# Reading a minibinder interface, side chain by side chain

The target is an NADP-dependent oxidoreductase domain-containing protein from Oesophagostomum dentatum, possibly just one domain of it: MWSKIRTSLSINETELTAVLNAALDNGYRLIDTAYLYGNEAIIGKTLKDYFKTGKLKREDVFITTKLPPSAHAPEDVEKCVDIQLKALQVDYIDLYLIHAPMPFQVFN

The starting design is an 81-residue minibinder: QSAYERVRGTFDARYRGETVPLTLLVITRPPDASGRRPRILAASAPGIDPDDDYSELELSEAARAFLRRNGVLSAVERIFR

Here is the predicted structure of the unmutated complex.
């Protein structure tokens, strides 16, 4: 069972960076974010420091993010994934969720 | 076109004592500079709040076989029950 970092509660870059550093330094490894939170670039910059210094490897961190509800078609999934991967500065997402409970054709 | 490949399956899963439908989508990205094609596991379980912990989902054997066939099971098996 992973200890989870919920990133939706952070208001700004300074606060989120501090939360991420404290949690990662204390053994938290699951990052819970979403397209709609607008914070993926901040998370990416913070994680990049851990990866470049060798404190963590990419495979040590589990990234869960979410497709925005505005994505209605299967091709929107590809566009959103590419945007989110670029912001996070990673080449894969560990678990990708639909952020809305309503059915969409994105999985067709 | 050749940019992304998608494989989809819908399976029963157990969540808090109930059977729920779980749709899994494996998205294979275009090759990177080293020629690898990274995979992303997308999941949807209508009726489960996406802000809840999906780690409480217990996957069926069929769902696990699907993930294994598509090369993503070992990456995510520590997440699910």
């Amino acid at each position: 069972m992973w200890s989870k970092i919920r990133t939706s509660l952070s208001i700004n870059e300074t606060e989120l960076t501090a939360v991420l550093n404290a949690a990662l330094d204390n053994g938290y490894r699951l990052i819970d974010t979403a397209y709609l939170y607008g914070n993926e670039a901040i998370i990416g910059k913070t994680l990049k420091d851990y990866f470049k210094t060798g404190k963590l490897k990419r495979e040590d961190v589990f990234i869960t993010t979410k497709l925005p509800p505005s994505a209605h078609a299967p091709e929107d999934v590809e566009k959103c994934v590419d945007i989110q991967l670029k912001a996070l500065q990673v080449d894969y997402i560990d678990l990708y969720l639909i952020h809305a409970p309503m059915p969409f054709q994105v999985f067709n | 076109q050749s940019a992304y490949e998608r494989v989809r399956g819908t399976f029963d899963a157990r969540y808090r004592g109930e059977t729920v439908p779980l749709t899994l989508l494996v998205i294979t990205r275009p090759p990177d500079a080293s020629g690898r094609r990274p995979r992303i596991l997308a999941a949807s379980a209508p009726g489960i709040d996406p802000d809840d912990d999906y780690s409480e989902l217990e996957l069926s054997e069929a769902a696990r076989a699907f993930l294994r066939r598509n090369g993503v099971l070992s990456a995510v098996e520590r997440i699910f029950r």

The site centers on a target strand running from Leu95 to Ile98, which pairs with the binder's third strand. Around it, the target offers hydrophobic side chains such as Phe62 and Phe107, and charged ones such as Lys66, Glu78 and Asp82.

All structures and shifts in binding here are computed, and none is confirmed by measurement. Each mutant is compared with the parent sequence, the best design up to that point. Changed residues belong to the binder, and the residues they touch belong to the target.

## Mutant 1

Glycine goes in place of Ser44, a strand residue against Ile98 and Phe107, and methionine in place of Leu67, a helix residue with no lasting target contact. Think of the pair as a predicted upgrade to binding, making this the new parent sequence.

Gly44 only grazes those neighbors, and Met67 stays clear. Elsewhere, binder Arg6 gains a salt bridge to Glu78 and binder Phe80 meets Leu95. Removing a side chain may let the strand settle, but neither change is tested alone.

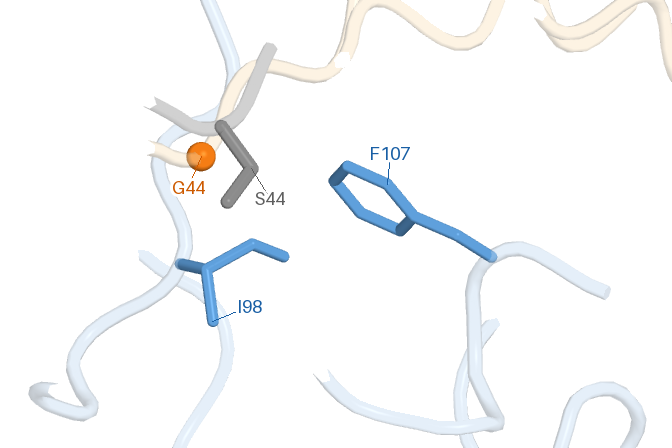
Glycine in place of Ser44 near Ile98 and Phe107, with the old side chain gray, the new residue orange and the target blue. Dashes in these pictures mark polar contacts in a single prediction; a bond that most other predictions lack is treated as absent in the text.

## Mutant 2

Glutamate goes in place of Tyr4, a loop residue that touches Glu78 and hydrogen-bonds to Asp82. Serine goes in place of Ala43, whose backbone pairs with Tyr96 and Ile98. Predicted binding after these changes is much weaker.

Ser43 keeps the pairing, while Glu4 loses the hydrogen bond and brings negative charge beside Glu78. Repulsion is a plausible cause, though serine may contribute.

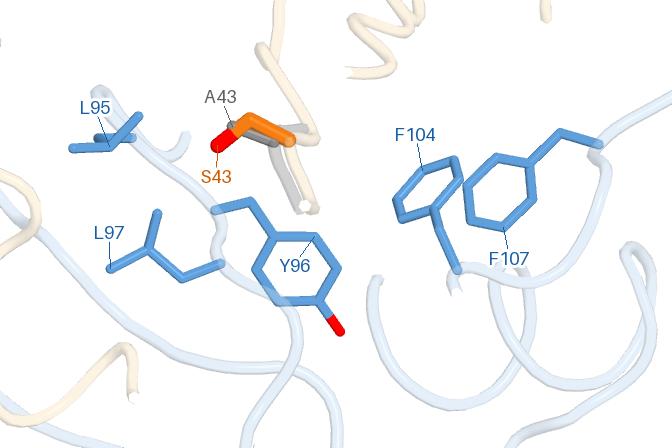
Serine in place of Ala43, near Leu95, Tyr96 and Leu97.

## Mutant 3

Asparagine goes in place of Tyr54, a loop residue resting on Leu97. If this goes ahead, the parent sequence is expected to remain the better binder.

Asn54 hardly reaches Leu97. A short polar side chain probably covers that greasy surface less well than a ring.

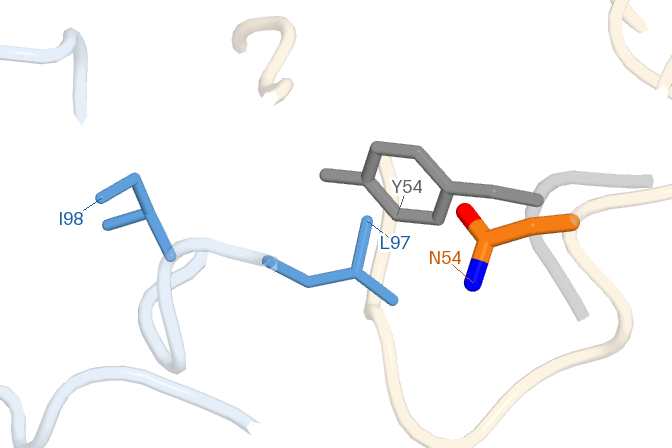
Asparagine in place of Tyr54, beside Leu97 and Ile98.

## Mutant 4

Phenylalanine goes in place of Ile40, a strand residue against Tyr96. Think of it as roughly neutral for predicted binding, so the parent sequence stays.

The ring also reaches Val81 and Ile93, while binder Arg8 loses a hydrogen bond to Asn108. The pocket seems to accept bulk without rewarding it.

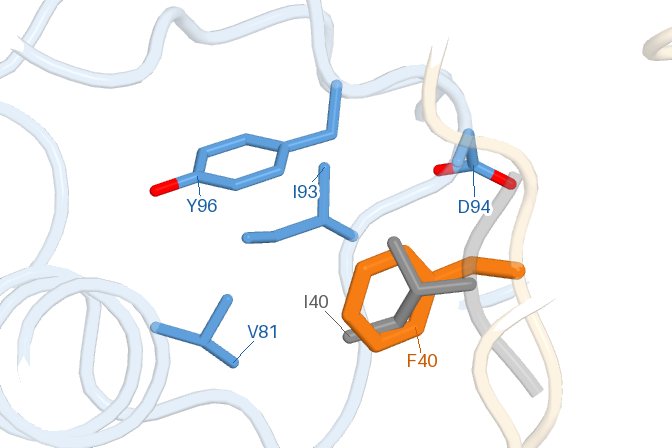
Phenylalanine in place of Ile40, among Val81, Ile93 and Tyr96.

## Mutant 5

In the loops, asparagine goes in place of Arg29, which salt-bridges Asp82 and touches Leu85, and methionine in place of Pro38, which brushes Asp91 and Tyr92. Modelled binding afterward is far weaker.

The binder cannot be placed reliably, so new contacts are unknown. Losing the charge pair or proline's stiffness could each matter.

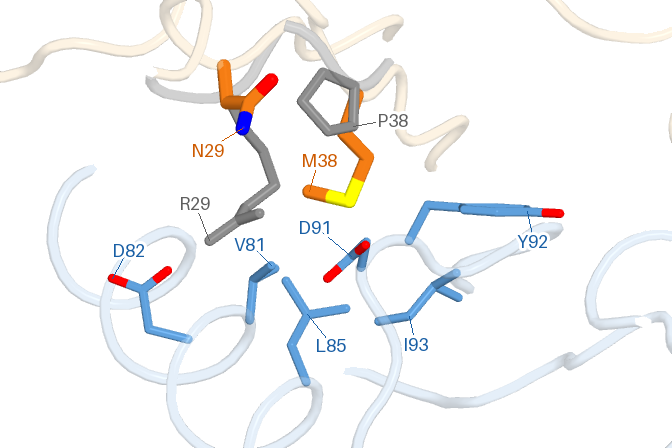
Asparagine in place of Arg29 and methionine in place of Pro38, near Asp82, Leu85, Asp91 and Tyr92.

## Mutant 6

Valine goes in place of both Arg6, the strand residue salt-bridged to Glu78, and Ile40, which lies against Tyr96. With these changes, the parent sequence is predicted to be the better binder by far.

Again no trustworthy arrangement emerges, leaving no contacts to explain the drop or divide the blame.

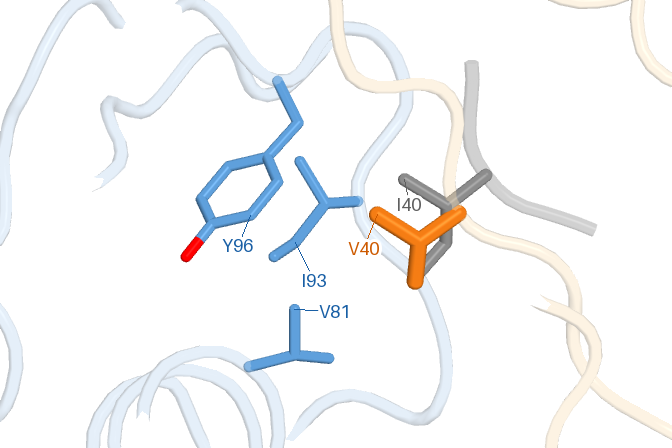
Valine in place of Ile40, near Val81, Ile93 and Tyr96.

## Mutant 7

Alanine goes in place of both Leu25, a strand residue on Phe107, and Gly44, which skims Ile98 and Phe107. Think of this as a neutral exchange in the prediction, and it is not kept.

Ala25 still reaches Phe107, and Ala44 meets Ile98 and Phe104. There appears to be room for a methyl group at 44.

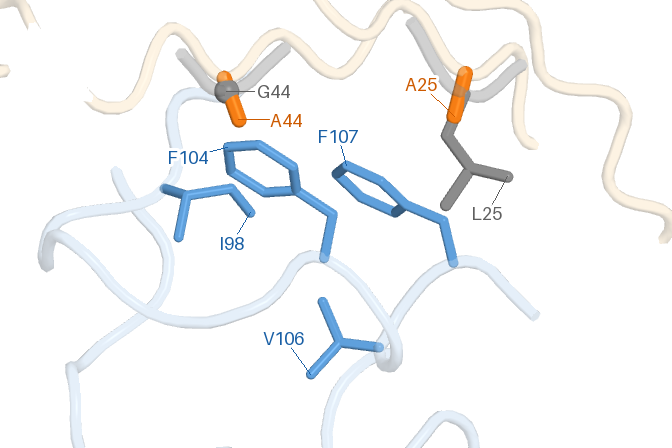
Alanine in place of Leu25 and Gly44, near Ile98, Phe104 and Phe107.

## Mutant 8

Valine goes in place of Ala42, a strand residue against Tyr96. Computed binding after the change is about the same, and alanine stays.

Val42 adds Ile98 and Phe107, but binder Arg8 lets go of Asn108, perhaps offsetting the extra packing.

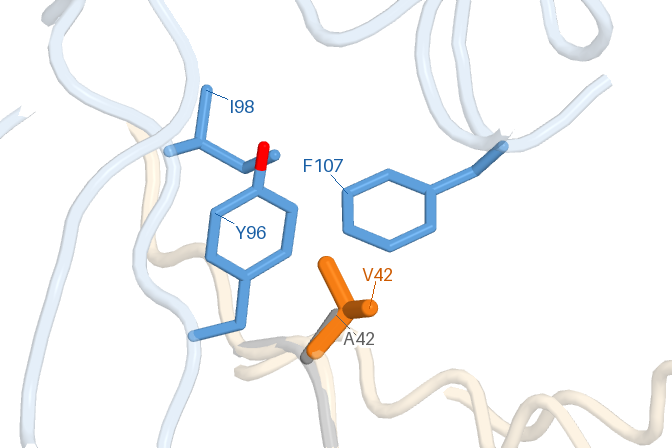
Valine in place of Ala42, among Tyr96, Ile98 and Phe107.

## Mutant 9

Phenylalanine goes in place of Tyr54, the ring on Leu97. If this goes ahead, the parent sequence is predicted to be outperformed, so the mutant takes over.

Phe54 still covers Leu97, and binder Arg6 gains a hydrogen bond to the Val106 backbone. The local contacts don't explain the improvement.

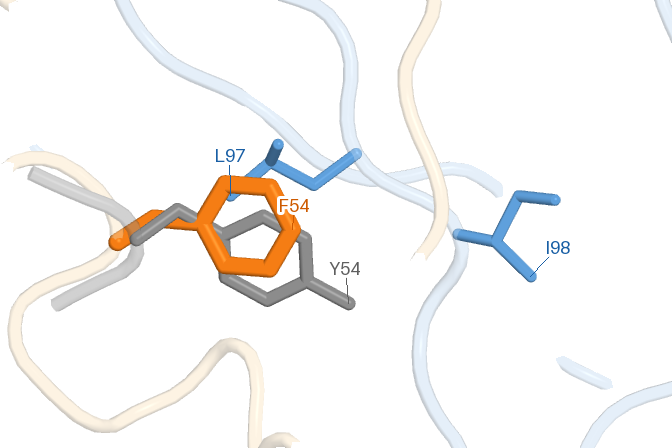
Phenylalanine in place of Tyr54, beside Leu97 and Ile98.

## Mutant 10

In the second helix, threonine goes in place of Val76, which touches Phe62 and Asp94, and phenylalanine in place of Ile79, which touches Trp2, Leu30 and Phe62. Think of them as an expected upgrade, and both carry forward.

Thr76 hydrogen-bonds to the Asp94 backbone and touches Leu95, while Phe79 nestles among Leu30, Phe62 and Leu95. A hydroxyl for exposed backbone and a ring for a hydrophobic patch could both help. Binder Arg6 loses its bond to Val106.

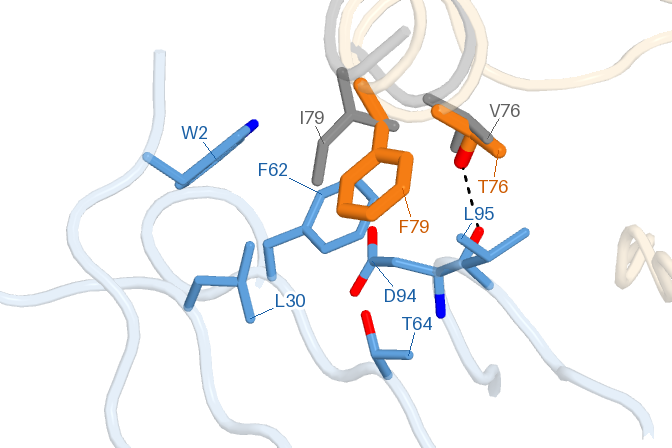
Threonine in place of Val76 and phenylalanine in place of Ile79, near Leu30, Phe62, Asp94 and Leu95.

## Mutant 11

Leucine goes in place of Phe54, on Leu97, and phenylalanine in place of Leu73, a loop residue on Tyr92. Predicted binding afterward is weaker.

Both keep their partners, so contacts reveal little. A preference for a ring at 54 would fit the asparagine result, but Phe73 could also be responsible.

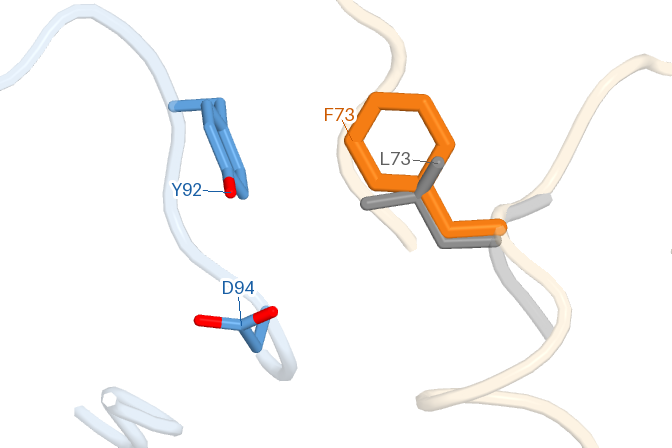
Phenylalanine in place of Leu73, near Tyr92 and Asp94.

## Mutant 12

Isoleucine goes in place of Ala43, backbone-paired with Tyr96 and Ile98, and valine in place of Thr76, which bonds to Asp94 and touches Leu95. If these go ahead, the parent sequence should remain the better binder, the prediction says.

Ile43 keeps the pairing and adds Leu95, but Val76 cannot make threonine's hydrogen bond, and binder Pro50 leaves Lys66 and Leu97. The missing hydroxyl or crowding at 43 may be the cost.

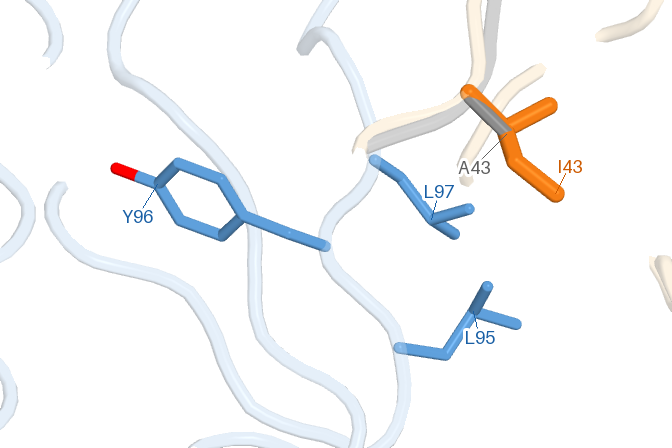
Isoleucine in place of Ala43, beside Leu95, Tyr96 and Leu97.

## Mutant 13

Valine goes in place of Leu41, which touches Leu95 and pairs with the Tyr96 backbone. Serine goes in place of Asp51, a loop residue that bonds to Lys4 and Tyr37 and salt-bridges Lys66, close to the target's Asp32. Think of these as neutral for modelled binding, and neither is kept.

Val41 retains only the pairing. Ser51 keeps the hydrogen bonds and sheds both attraction to Lys66 and repulsion from Asp32, which may cancel.

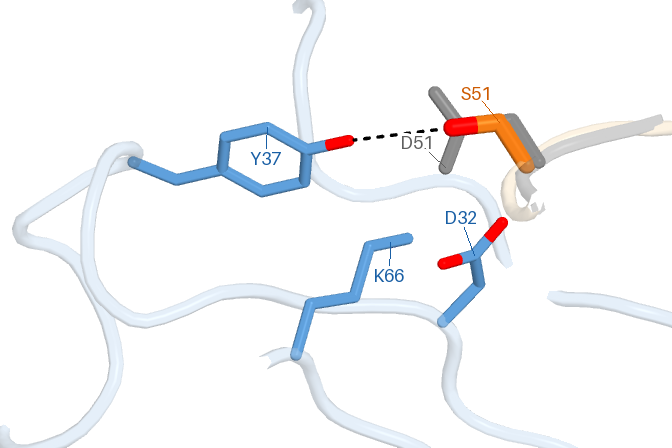
Serine in place of Asp51, among the target's Asp32, Tyr37 and Lys66.

## Mutant 14

In the first strand, proline goes in place of Arg6, salt-bridged to Glu78, and serine in place of Arg8, which touches Phe107 and bonds to its backbone. Expected binding afterward is about the same, so the arginines stay.

Neither newcomer holds a lasting contact, while binder Arg29 picks up Val81. These arginines seem dispensable, so the lost salt bridge alone is unlikely to explain mutant 6.

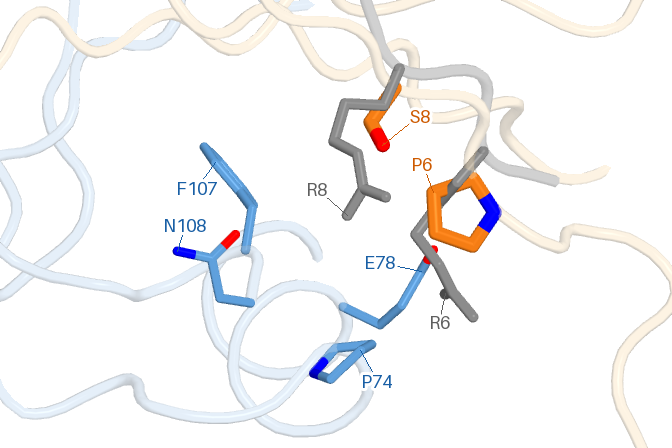
Proline in place of Arg6 and serine in place of Arg8, near Glu78 and Phe107.

## Mutant 15

Phenylalanine goes in place of Gly44, which skims Ile98 and Phe107, and leucine in place of Phe79, among Leu30, Phe62 and Leu95. With these changes, the parent sequence is predicted to stay the better binder.

Phe44 meets Ile98, but binder Pro46 loses Phe104. Leu79 keeps the ring's partners and adds Trp2. Bulk at 44 may push the neighboring loop away, or leucine may fill its patch less well.

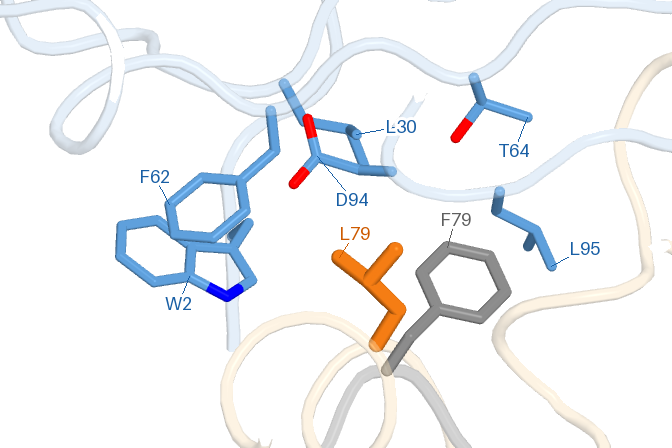
Leucine in place of Phe79, among Trp2, Leu30, Phe62 and Leu95.

## Mutant 16

Lysine goes in place of Leu41, on Leu95 and paired with Tyr96, and glutamate in place of Asp51, which engages Lys4, Tyr37 and Lys66. Think of this as a large predicted downgrade.

Lys41 keeps the pairing but trades Leu95 for backbone bonds to Ile93 and Asp94. Glu51 bonds to Tyr37 and His99, losing Lys4 and Lys66. Mutant 13 tolerates losing Leu95 and Lys66, so a charge at 41 or extra length at 51 is the likelier trouble.

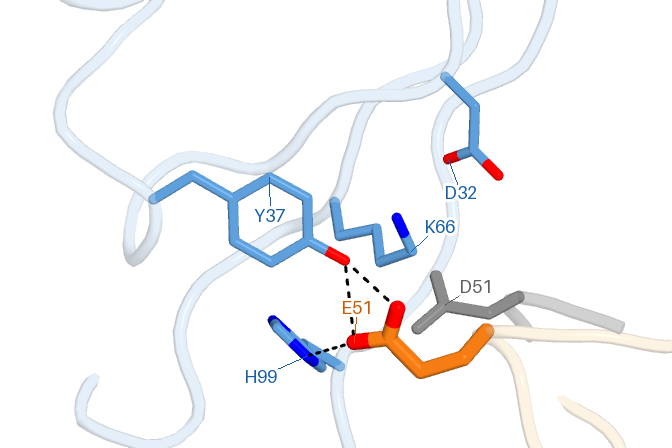
Glutamate in place of Asp51, near the target's Tyr37, Lys66 and His99.

## Mutant 17

Tyrosine goes in place of Phe54, on Leu97, reversing mutant 9. Computed binding after the change is stronger, giving a new parent sequence.

Tyr54 still covers Leu97, while binder Arg6 regains Val106 and binder Ala42 regains Phe107. Each ring has now beaten the other in a different background, so the hydroxyl probably has no fixed value.

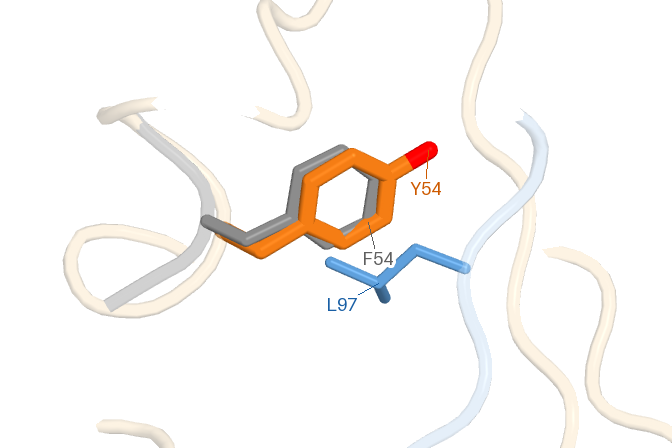
Tyrosine in place of Phe54, beside Leu97.

## Mutant 18

Threonine goes in place of Arg6, which engages Pro74, Glu78 and Val106, and tyrosine in place of Leu25, on Phe107. If these go ahead, the parent sequence is predicted to be roughly matched, so it stays.

Thr6 only brushes Phe107, and binder Arg8 and Thr23 slip off that ring. Tyr25 spreads across Ile98, Val106 and Phe107, possibly compensating.

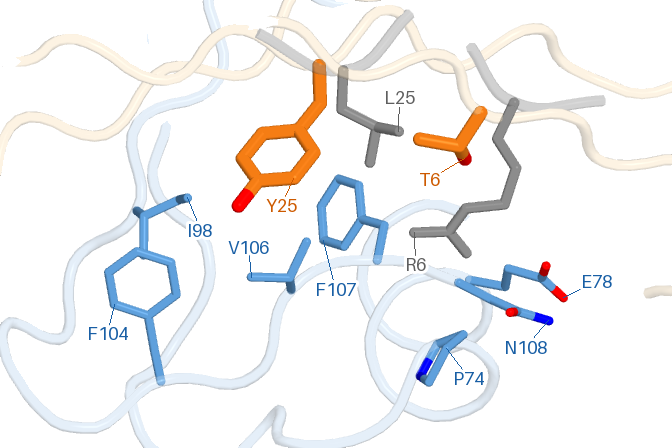
Threonine in place of Arg6 and tyrosine in place of Leu25, near Glu78, Ile98, Val106 and Phe107.

## What the target wants

The best design overall is mutant 17: QSAYERVRGTFDARYRGETVPLTLLVITRPPDASGRRPRILAAGAPGIDPDDDYSELELSEAARAFMRRNGVLSATERFFR

It carries Gly44, Met67, Thr76 and Phe79. It is predicted to bind far better than the starting design, with a confidently modelled interface.

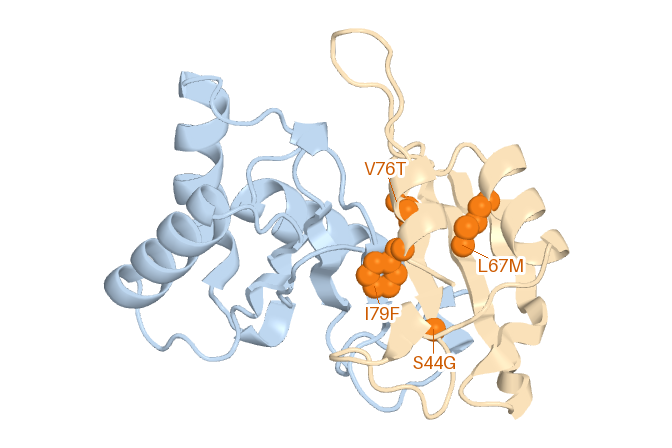
The final complex, with the target pale blue, the binder pale orange and side chains that differ from the start as orange spheres.

The predictions favor a binder strand, positions 40 to 44, paired with the target's Tyr96 and Ile98. It does best with hydrophobic residues at 40 to 42, alanine at 43 and a tiny residue at 44. They also favor an aromatic ring at 54 over Leu97, and threonine at 76 together with phenylalanine at 79 to meet the Asp94 backbone and the patch around Phe62.

Around that core, binder Tyr4 and Arg29 are worth keeping opposite the target's acidic helix, as is Pro38 in the loop. Position 51 suits a short polar side chain, while 6, 8 and 25 look more forgiving.

The clearest thing to avoid is asparagine at 54. Acid at 4, valines at 6 and 40, bulk at 43 or 44, lysine at 41 and glutamate at 51 are also suspect, though each appears only alongside another change. Extra hydrophobic contact at 40 or 42 brings no predicted gain by itself.